# Interface variants of a minibinder against the PLK4 cryptic polo box 1 domain

The target was the cryptic polo box 1 (CPB1) domain of the serine/threonine-protein kinase PLK4 from Aedes aegypti.

Target sequence: KKRLDIPPLNTARLLPNRHKTKNAILSIRSSGEVVLEFIKFKTRYKENRVVDVCRISSDGLRFVLYHPDGGKGVPIEEEPPDLPPGGADSIFSYENLPEKHWKKYQYAARFVQMVKAK

Starting binder sequence: GLIAQIEQIRRDLAGVIAANSPSALDDVLALLARNDRVEDDFERRKANGEISEEEAREILALLEKAKREMKQAFLKRLDEEAQNN

Predicted structure:
């Protein structure tokens, strides 16, 4: 069985941070959770909105995905969007992460590696 | 010397940016790791009294500048790849 070929990311001892780019916001929360917010310009709203959120636990073993407002997105704010009241759209373990989400996990892992540089 | 090594890292970064290869993110991470090793060597030499205080300030400033440039390039490339996600 093919599996994700990188070790689990780990944010132990890393300070919180937030890096906003054109297409994504990458952050490490005070809890150690890694959050990826994906941004899309929404012509209906004439603004950039957060349409997908991935949260990865500090030990890299839990991956949570949700789509704010059913994929319509929410405005960009200083904090990542909260989980919807009904919970996440998907929750996976690192071991069972579907291949379609590996790229997102790998982006988060590379971001964490960059943050770990002295 | 240490200054020459840091300047070479900065030149290599420019090459990574210009090449725009599929491996760019990993290449920048490798350059960050090289810069960390130069910083480790700097700290060792400083502790051994091999570097004047004025030279130490210059080397540290160059190390931090190189690190900022590499992290900025990394984040820019990461964003470009996220756009294609």
């Amino acid at each position: 069985k093919k599996r994700l070929d990188i070790p689990p990311l780990n944010t132990a001892r890393l300070l919180p941070n937030r890096h906003k780019t054109k297409n994504a916001i990458l952050s490490i929360r005070s809890s150690g959770e890694v959050v990826l917010e994906f941004i899309k310009f929404k012509t209906r709203y004439k603004e950039n909105r957060v349409v997908d959120v991935c949260r990865i636990s500090s030990d890299g073993l839990r991956f949570v995905l949700y789509h704010p407002d059913g994929g319509k997105g929410v405005p960009i704010e200083e904090e990542p969007p909260d989980l919807p009241p009904g919970g996440a759209d998907s929750i996976f373990s690192y071991e069972n992460l579907p291949e379609k989400h590996w790229k997102k996990y790998q982006y988060a892992a590379r971001f964490v590696q960059m943050v770990k540089a002295k | 010397g240490l200054i020459a090594q840091i300047e070479q890292i900065r030149r290599d970064l420019a090459g990574v940016i210009a090449a725009n290869s599929p491996s760019a993110l990993d290449d920048v991470l490798a350059l960050l790791a090289r810069n960390d090793r130069v910083e480790d060597d700097f700290e060792r030499r400083k502790a051994n009294g091999e570097i004047s205080e004025e030279e130490a300030r210059e080397i540290l400033a160059l190390l931090e500048k190189a690190k900022r440039e590499m992290k900025q390039a990394f984040l820019k490339r990461l964003d470009e790849e996220a756009q294609n996600n």

All structures and binding outcomes described here were predicted computationally, and none was measured.

## A binder loop and the contacts with target R110 to K118

The first round introduced N20G into the binder, and predicted affinity was essentially unchanged. Neither asparagine nor glycine made a lasting target contact from this loop position. The starting design remained the parent sequence.

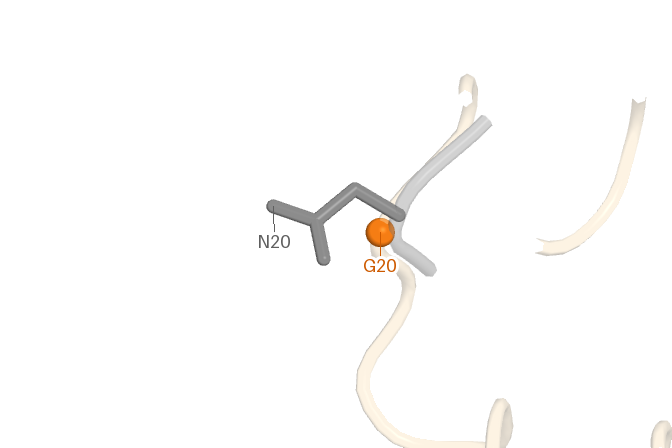
The N20G site, with the old side chain in gray and the new residue in orange; target residues, blue in other close-ups, are too distant to appear. Dashes in these pictures mark polar contacts in a single prediction; some don't hold up in repeat predictions, and the text doesn't count them.

With D26E in helix 2, computed binding went down, and the edit was dropped. Both acids formed a salt bridge with target R110, but binder L32, F74 and L78 each lost a hydrophobic contact while other contacts formed. The longer side chain may have shifted how the helices sat.

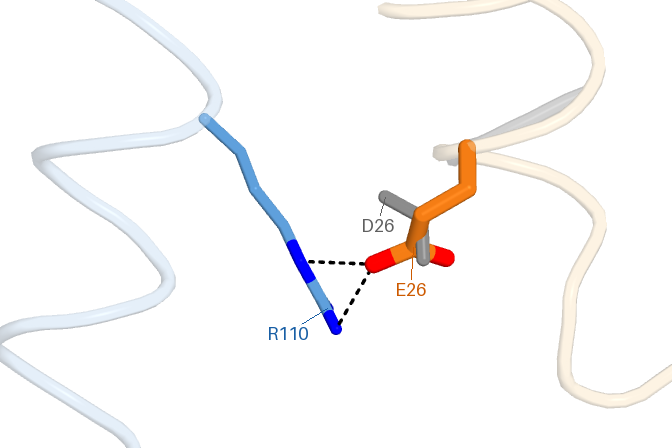
D26E beside target R110.

The pair D40A and K67T performed like the parent sequence in silico and was not kept. Binder position 40 lost its salt bridge to target K118, and position 67, in helix 3, lost a hydrogen bond to that residue's backbone. Both interactions appeared dispensable.

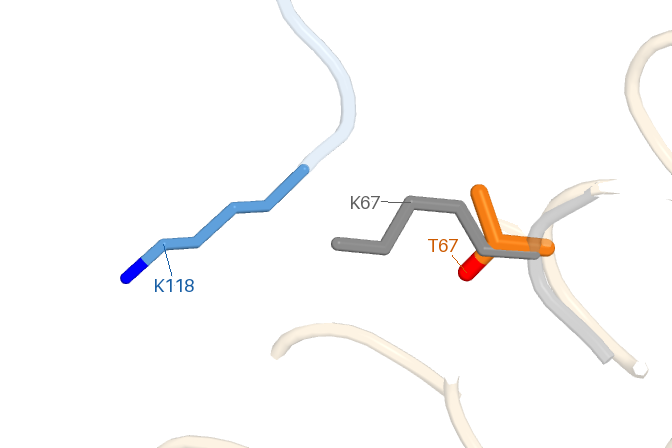
K67T beside target K118.

Predicted binding was weaker with D36Q and Q83L, and both were discarded. Binder Q36 still lay against target K118 but no longer hydrogen-bonded to its backbone, and the salt bridge from binder D40 disappeared. Binder L83 kept the contact with target N23. Disruption around target K118 was a plausible cause, although neither edit was tested alone.

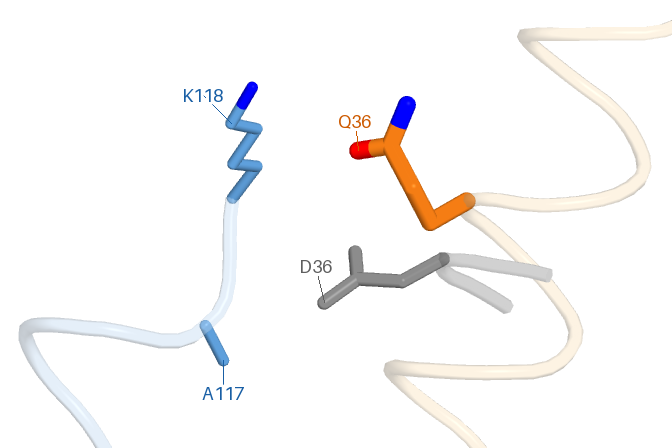
D36Q with target A117 and K118.

L32V, in helix 2, underperformed in silico and was set aside. Valine still reached target M114 and A117, but binder K71 lost its hydrogen bond to the backbone of target A117, and binder L75 parted from target M114. The shorter, beta-branched side chain may have supported the surrounding packing less well.

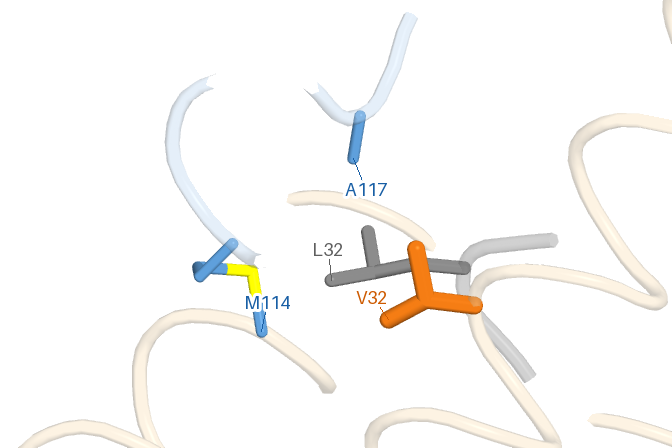
L32V with target M114 and A117.

## The end of binder helix 3

Q83G slightly increased predicted affinity and entered the parent sequence. Glutamine had rested against target N23, whereas glycine only grazed it. No new contact appeared to explain the gain.

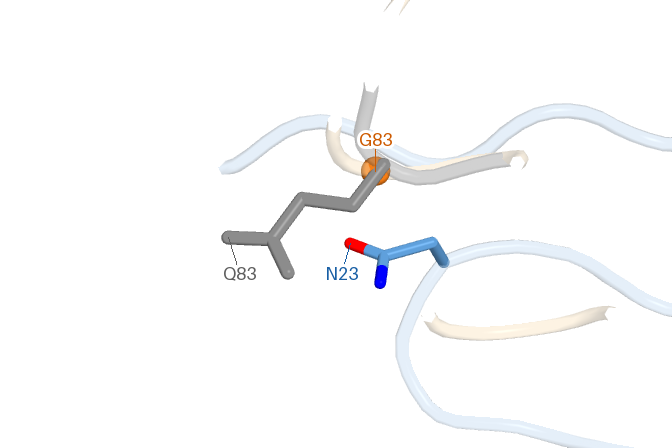
Q83G beside target N23.

Computed binding held steady with E81D, which was not retained in this round. Aspartate stayed against target Y107 without the backbone hydrogen bond seen with glutamate, suggesting that either acid was acceptable here.

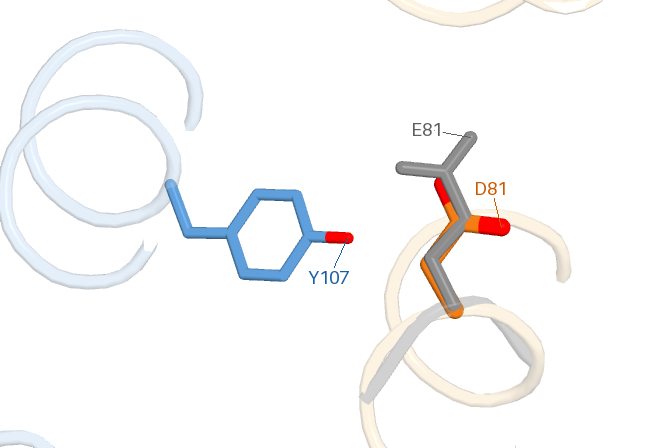
E81D beside target Y107.

## The hydrophobic patch around target M114

L29E made predicted binding far weaker and was rejected. From helix 2, leucine had nestled among target R110, Q113 and M114, while glutamate offered only a salt bridge to R110. The charge pair apparently could not replace nonpolar packing across this face of the target helix.

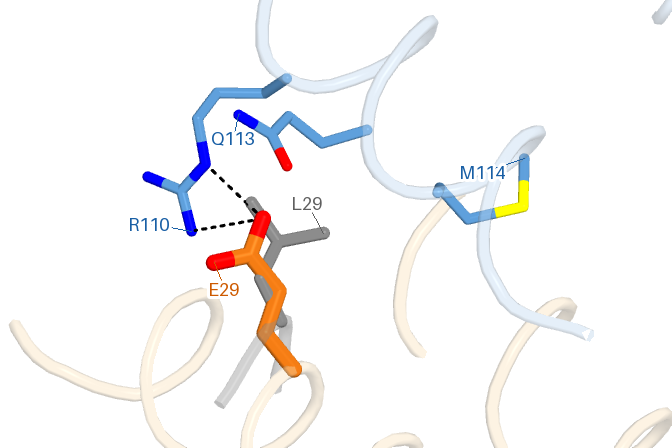
L29E with target R110, Q113 and M114.

Together, L32W and F74M underperformed by a wide margin in silico and were abandoned. Binder L32 had contacted target M114 and A117, and binder F74 had covered target R110, F111 and M114. The variant could not be placed reliably on the target, so crowding by tryptophan and loss of the phenylalanine ring remained only possible explanations.

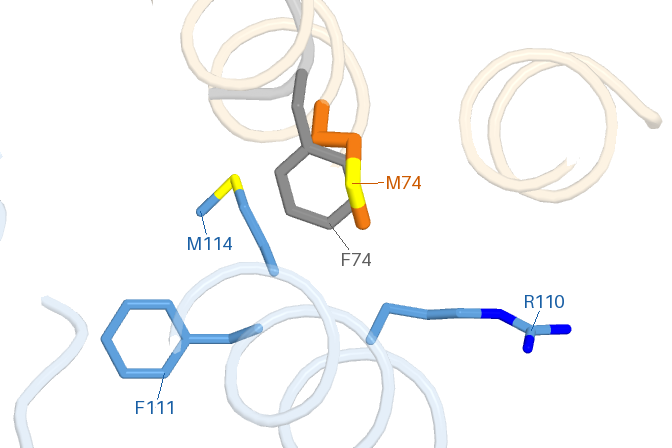
F74M with target R110, F111 and M114.

## The surface around target F38 and Y107, and neighboring contacts

A82I produced a large increase in predicted affinity and was carried forward. Alanine, near the end of helix 3, had only skimmed target N23, A24 and Y107. Isoleucine settled against all of them and also reached target F38. The larger nonpolar side chain probably filled a hollow between the target's strands and helix.

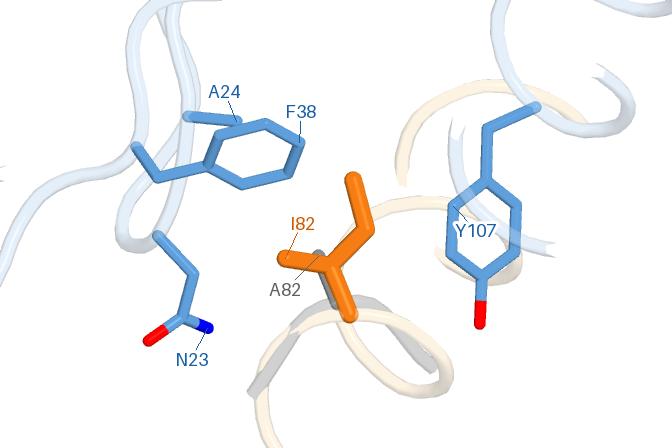
A82I among target N23, A24, F38 and Y107.

Computed binding fell sharply with D26Y and I82F, so the parent sequence stood. Binder Y26 lost the salt bridge to target R110. Binder F82 kept target F38 and Y107 but exchanged N23 and A24 for K104, while binder L29 and L32 came away from target M114. The lost charge pair, an oversized ring or both may have unseated the binder.

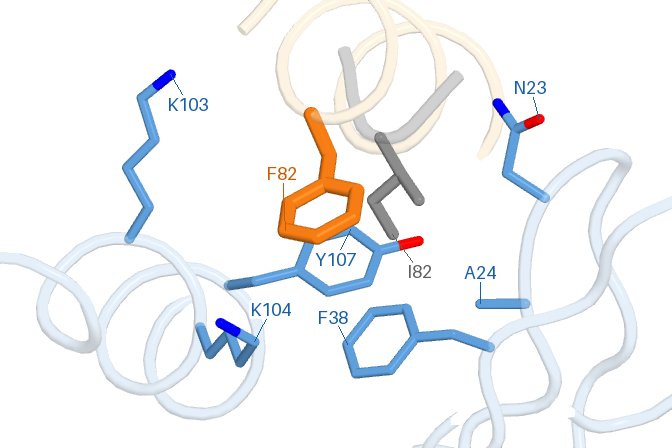
I82F with target N23, A24, F38, K103, K104 and Y107.

Combining L32Y with L75F decreased predicted affinity, and neither was kept. Binder Y32 retained target M114 and A117 and added a hydrogen bond to the backbone of K118. Binder F75 met target H19, F111 and M114, as leucine had. However, binder D36 and K71 lost their contacts with target A117, suggesting that the added bulk disturbed neighboring residues.

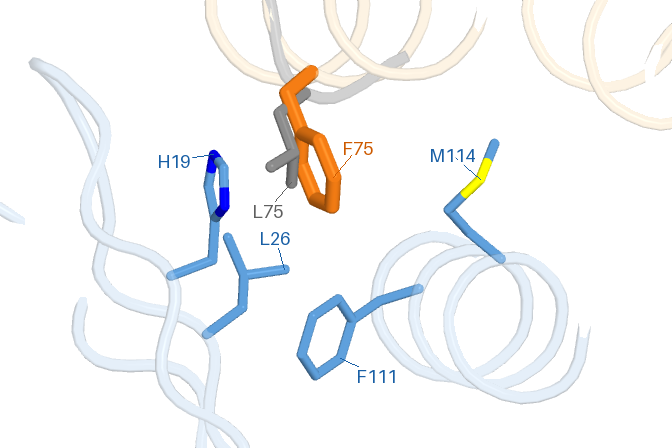
L75F with target H19, L26, F111 and M114.

D79R with I82Q gave much weaker predicted binding and was discarded. Binder D79 had hydrogen-bonded to the target loop of T21, K22 and N23, whereas arginine touched only target H19. Binder Q82 traded isoleucine's packing for a hydrogen bond to target N23. Either loss could have contributed.

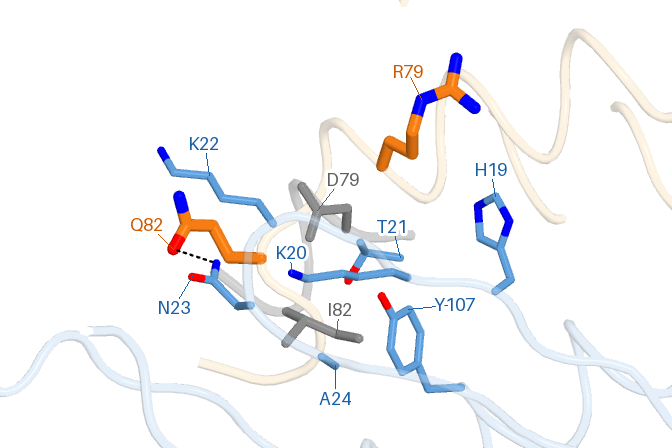
D79R and I82Q with target H19 through A24 and Y107.

## Binder positions at and beyond the rim

V28I and N48A left computed binding about where it was and were not adopted. Neither helix 2 position engaged the target consistently before or after the edits, which probably explained the tolerance.

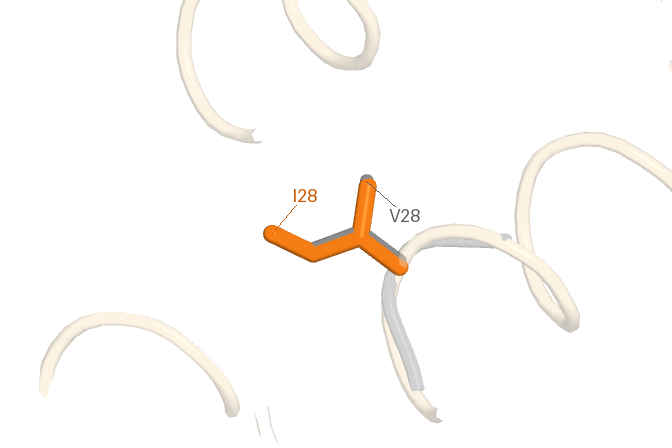
V28I, with no target residue near enough to be drawn.

The round pairing E39Y with E81D slightly outperformed the parent sequence in silico, and both edits were carried forward. In helix 2, tyrosine lay against target K118, which glutamate had scarcely reached. Binder D81 kept a backbone hydrogen bond with target Y107 but lost the packing there. The earlier neutral result for E81D pointed toward the tyrosine, perhaps through its ring meeting the lysine's aliphatic stem, but E39Y was never tested alone.

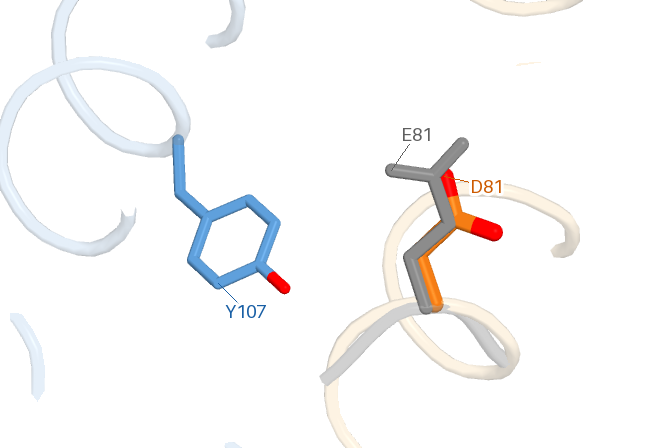
E81D next to target Y107.

## The target-facing side of binder helix 3

Predicted affinity decreased steeply with L78R and I82V, and the pair was rejected. Binder L78 had sat against target L26 and Y107, next to the site occupied by binder I82. No dependable bound arrangement emerged for the variant. A charge on this nonpolar surface was a likely liability, though the smaller valine may also have mattered.

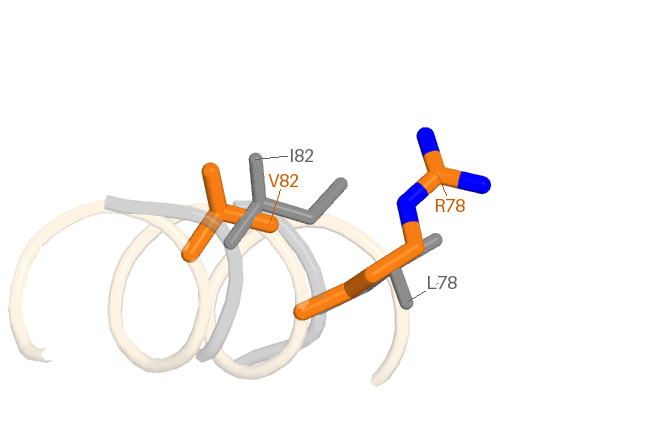
L78R and I82V, with the old binder overlaid on the new pose and no target residue close enough to be drawn.

K67S with the reversion D81E made no appreciable difference to predicted binding, and the parent sequence was retained. Serine gave up most of lysine's contact with target A117 and K118, while binder K71 engaged target A117, possibly compensating. Binder E81 again leaned on target Y107.

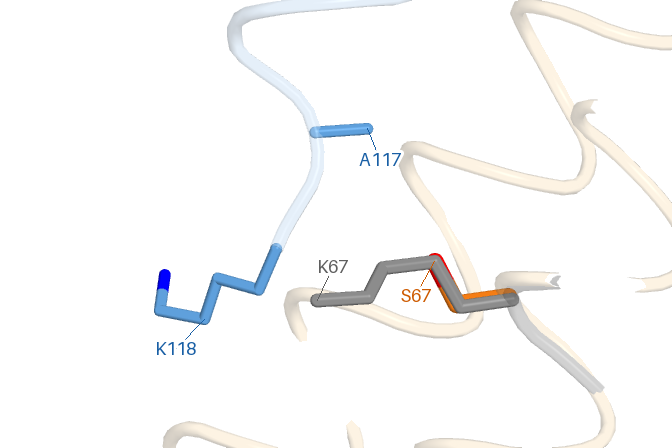
K67S with target A117 and K118.

D79S matched the parent sequence in silico and was not taken up. Serine made less extensive contact than aspartate but preserved hydrogen bonds to target T21 and the backbone of K22 and N23. A small polar side chain thus seemed sufficient for this loop, even without a charge.

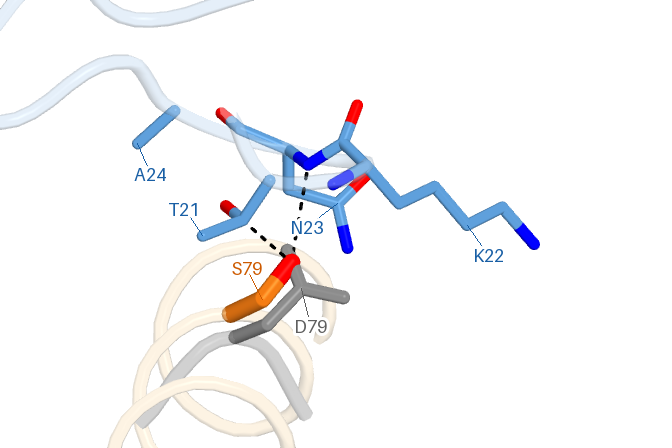
D79S with target T21, K22, N23 and A24.

## The interface as a whole

The best design carried E39Y, E81D, A82I and Q83G. Its interface was modelled with confidence, and its predicted binding was far stronger than that of the starting design.

Final binder sequence: GLIAQIEQIRRDLAGVIAANSPSALDDVLALLARNDRVYDDFERRKANGEISEEEAREILALLEKAKREMKQAFLKRLDEDIGNN

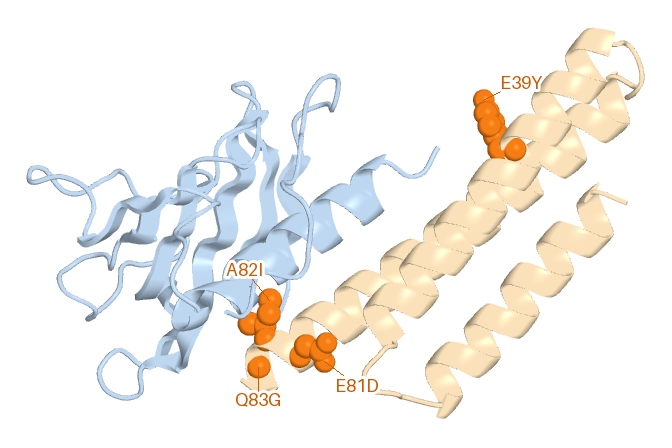
The final complex, with the target in pale blue, the binder in pale orange and the side chains that differ from the start as orange spheres.

The predictions favored a continuous hydrophobic face across binder helices 2 and 3. The clearest preferences were for isoleucine at binder position 82, against target N23, A24, F38 and Y107, and for leucine at binder positions 29 and 32, against target M114. Binder F74, L75 and L78 completed this face, although they were varied only in paired edits.

Among polar binder positions, the predictions favored aspartate at 26, opposite target R110, and less certainly at 36, beside the backbone of target K118. Position 79 accepted aspartate or serine for hydrogen bonding to the target loop. Binder positions 20, 28, 40, 48, 67 and 81 tolerated the edits tried, and glycine at 83 and tyrosine at 39 accompanied small predicted gains.

The predictions argued against placing charged or polar side chains in the hydrophobic face, shortening binder L32, or lengthening binder D26. Every variant that replaced an aliphatic residue of that face with an aromatic one also underperformed in silico, though each carried a second edit.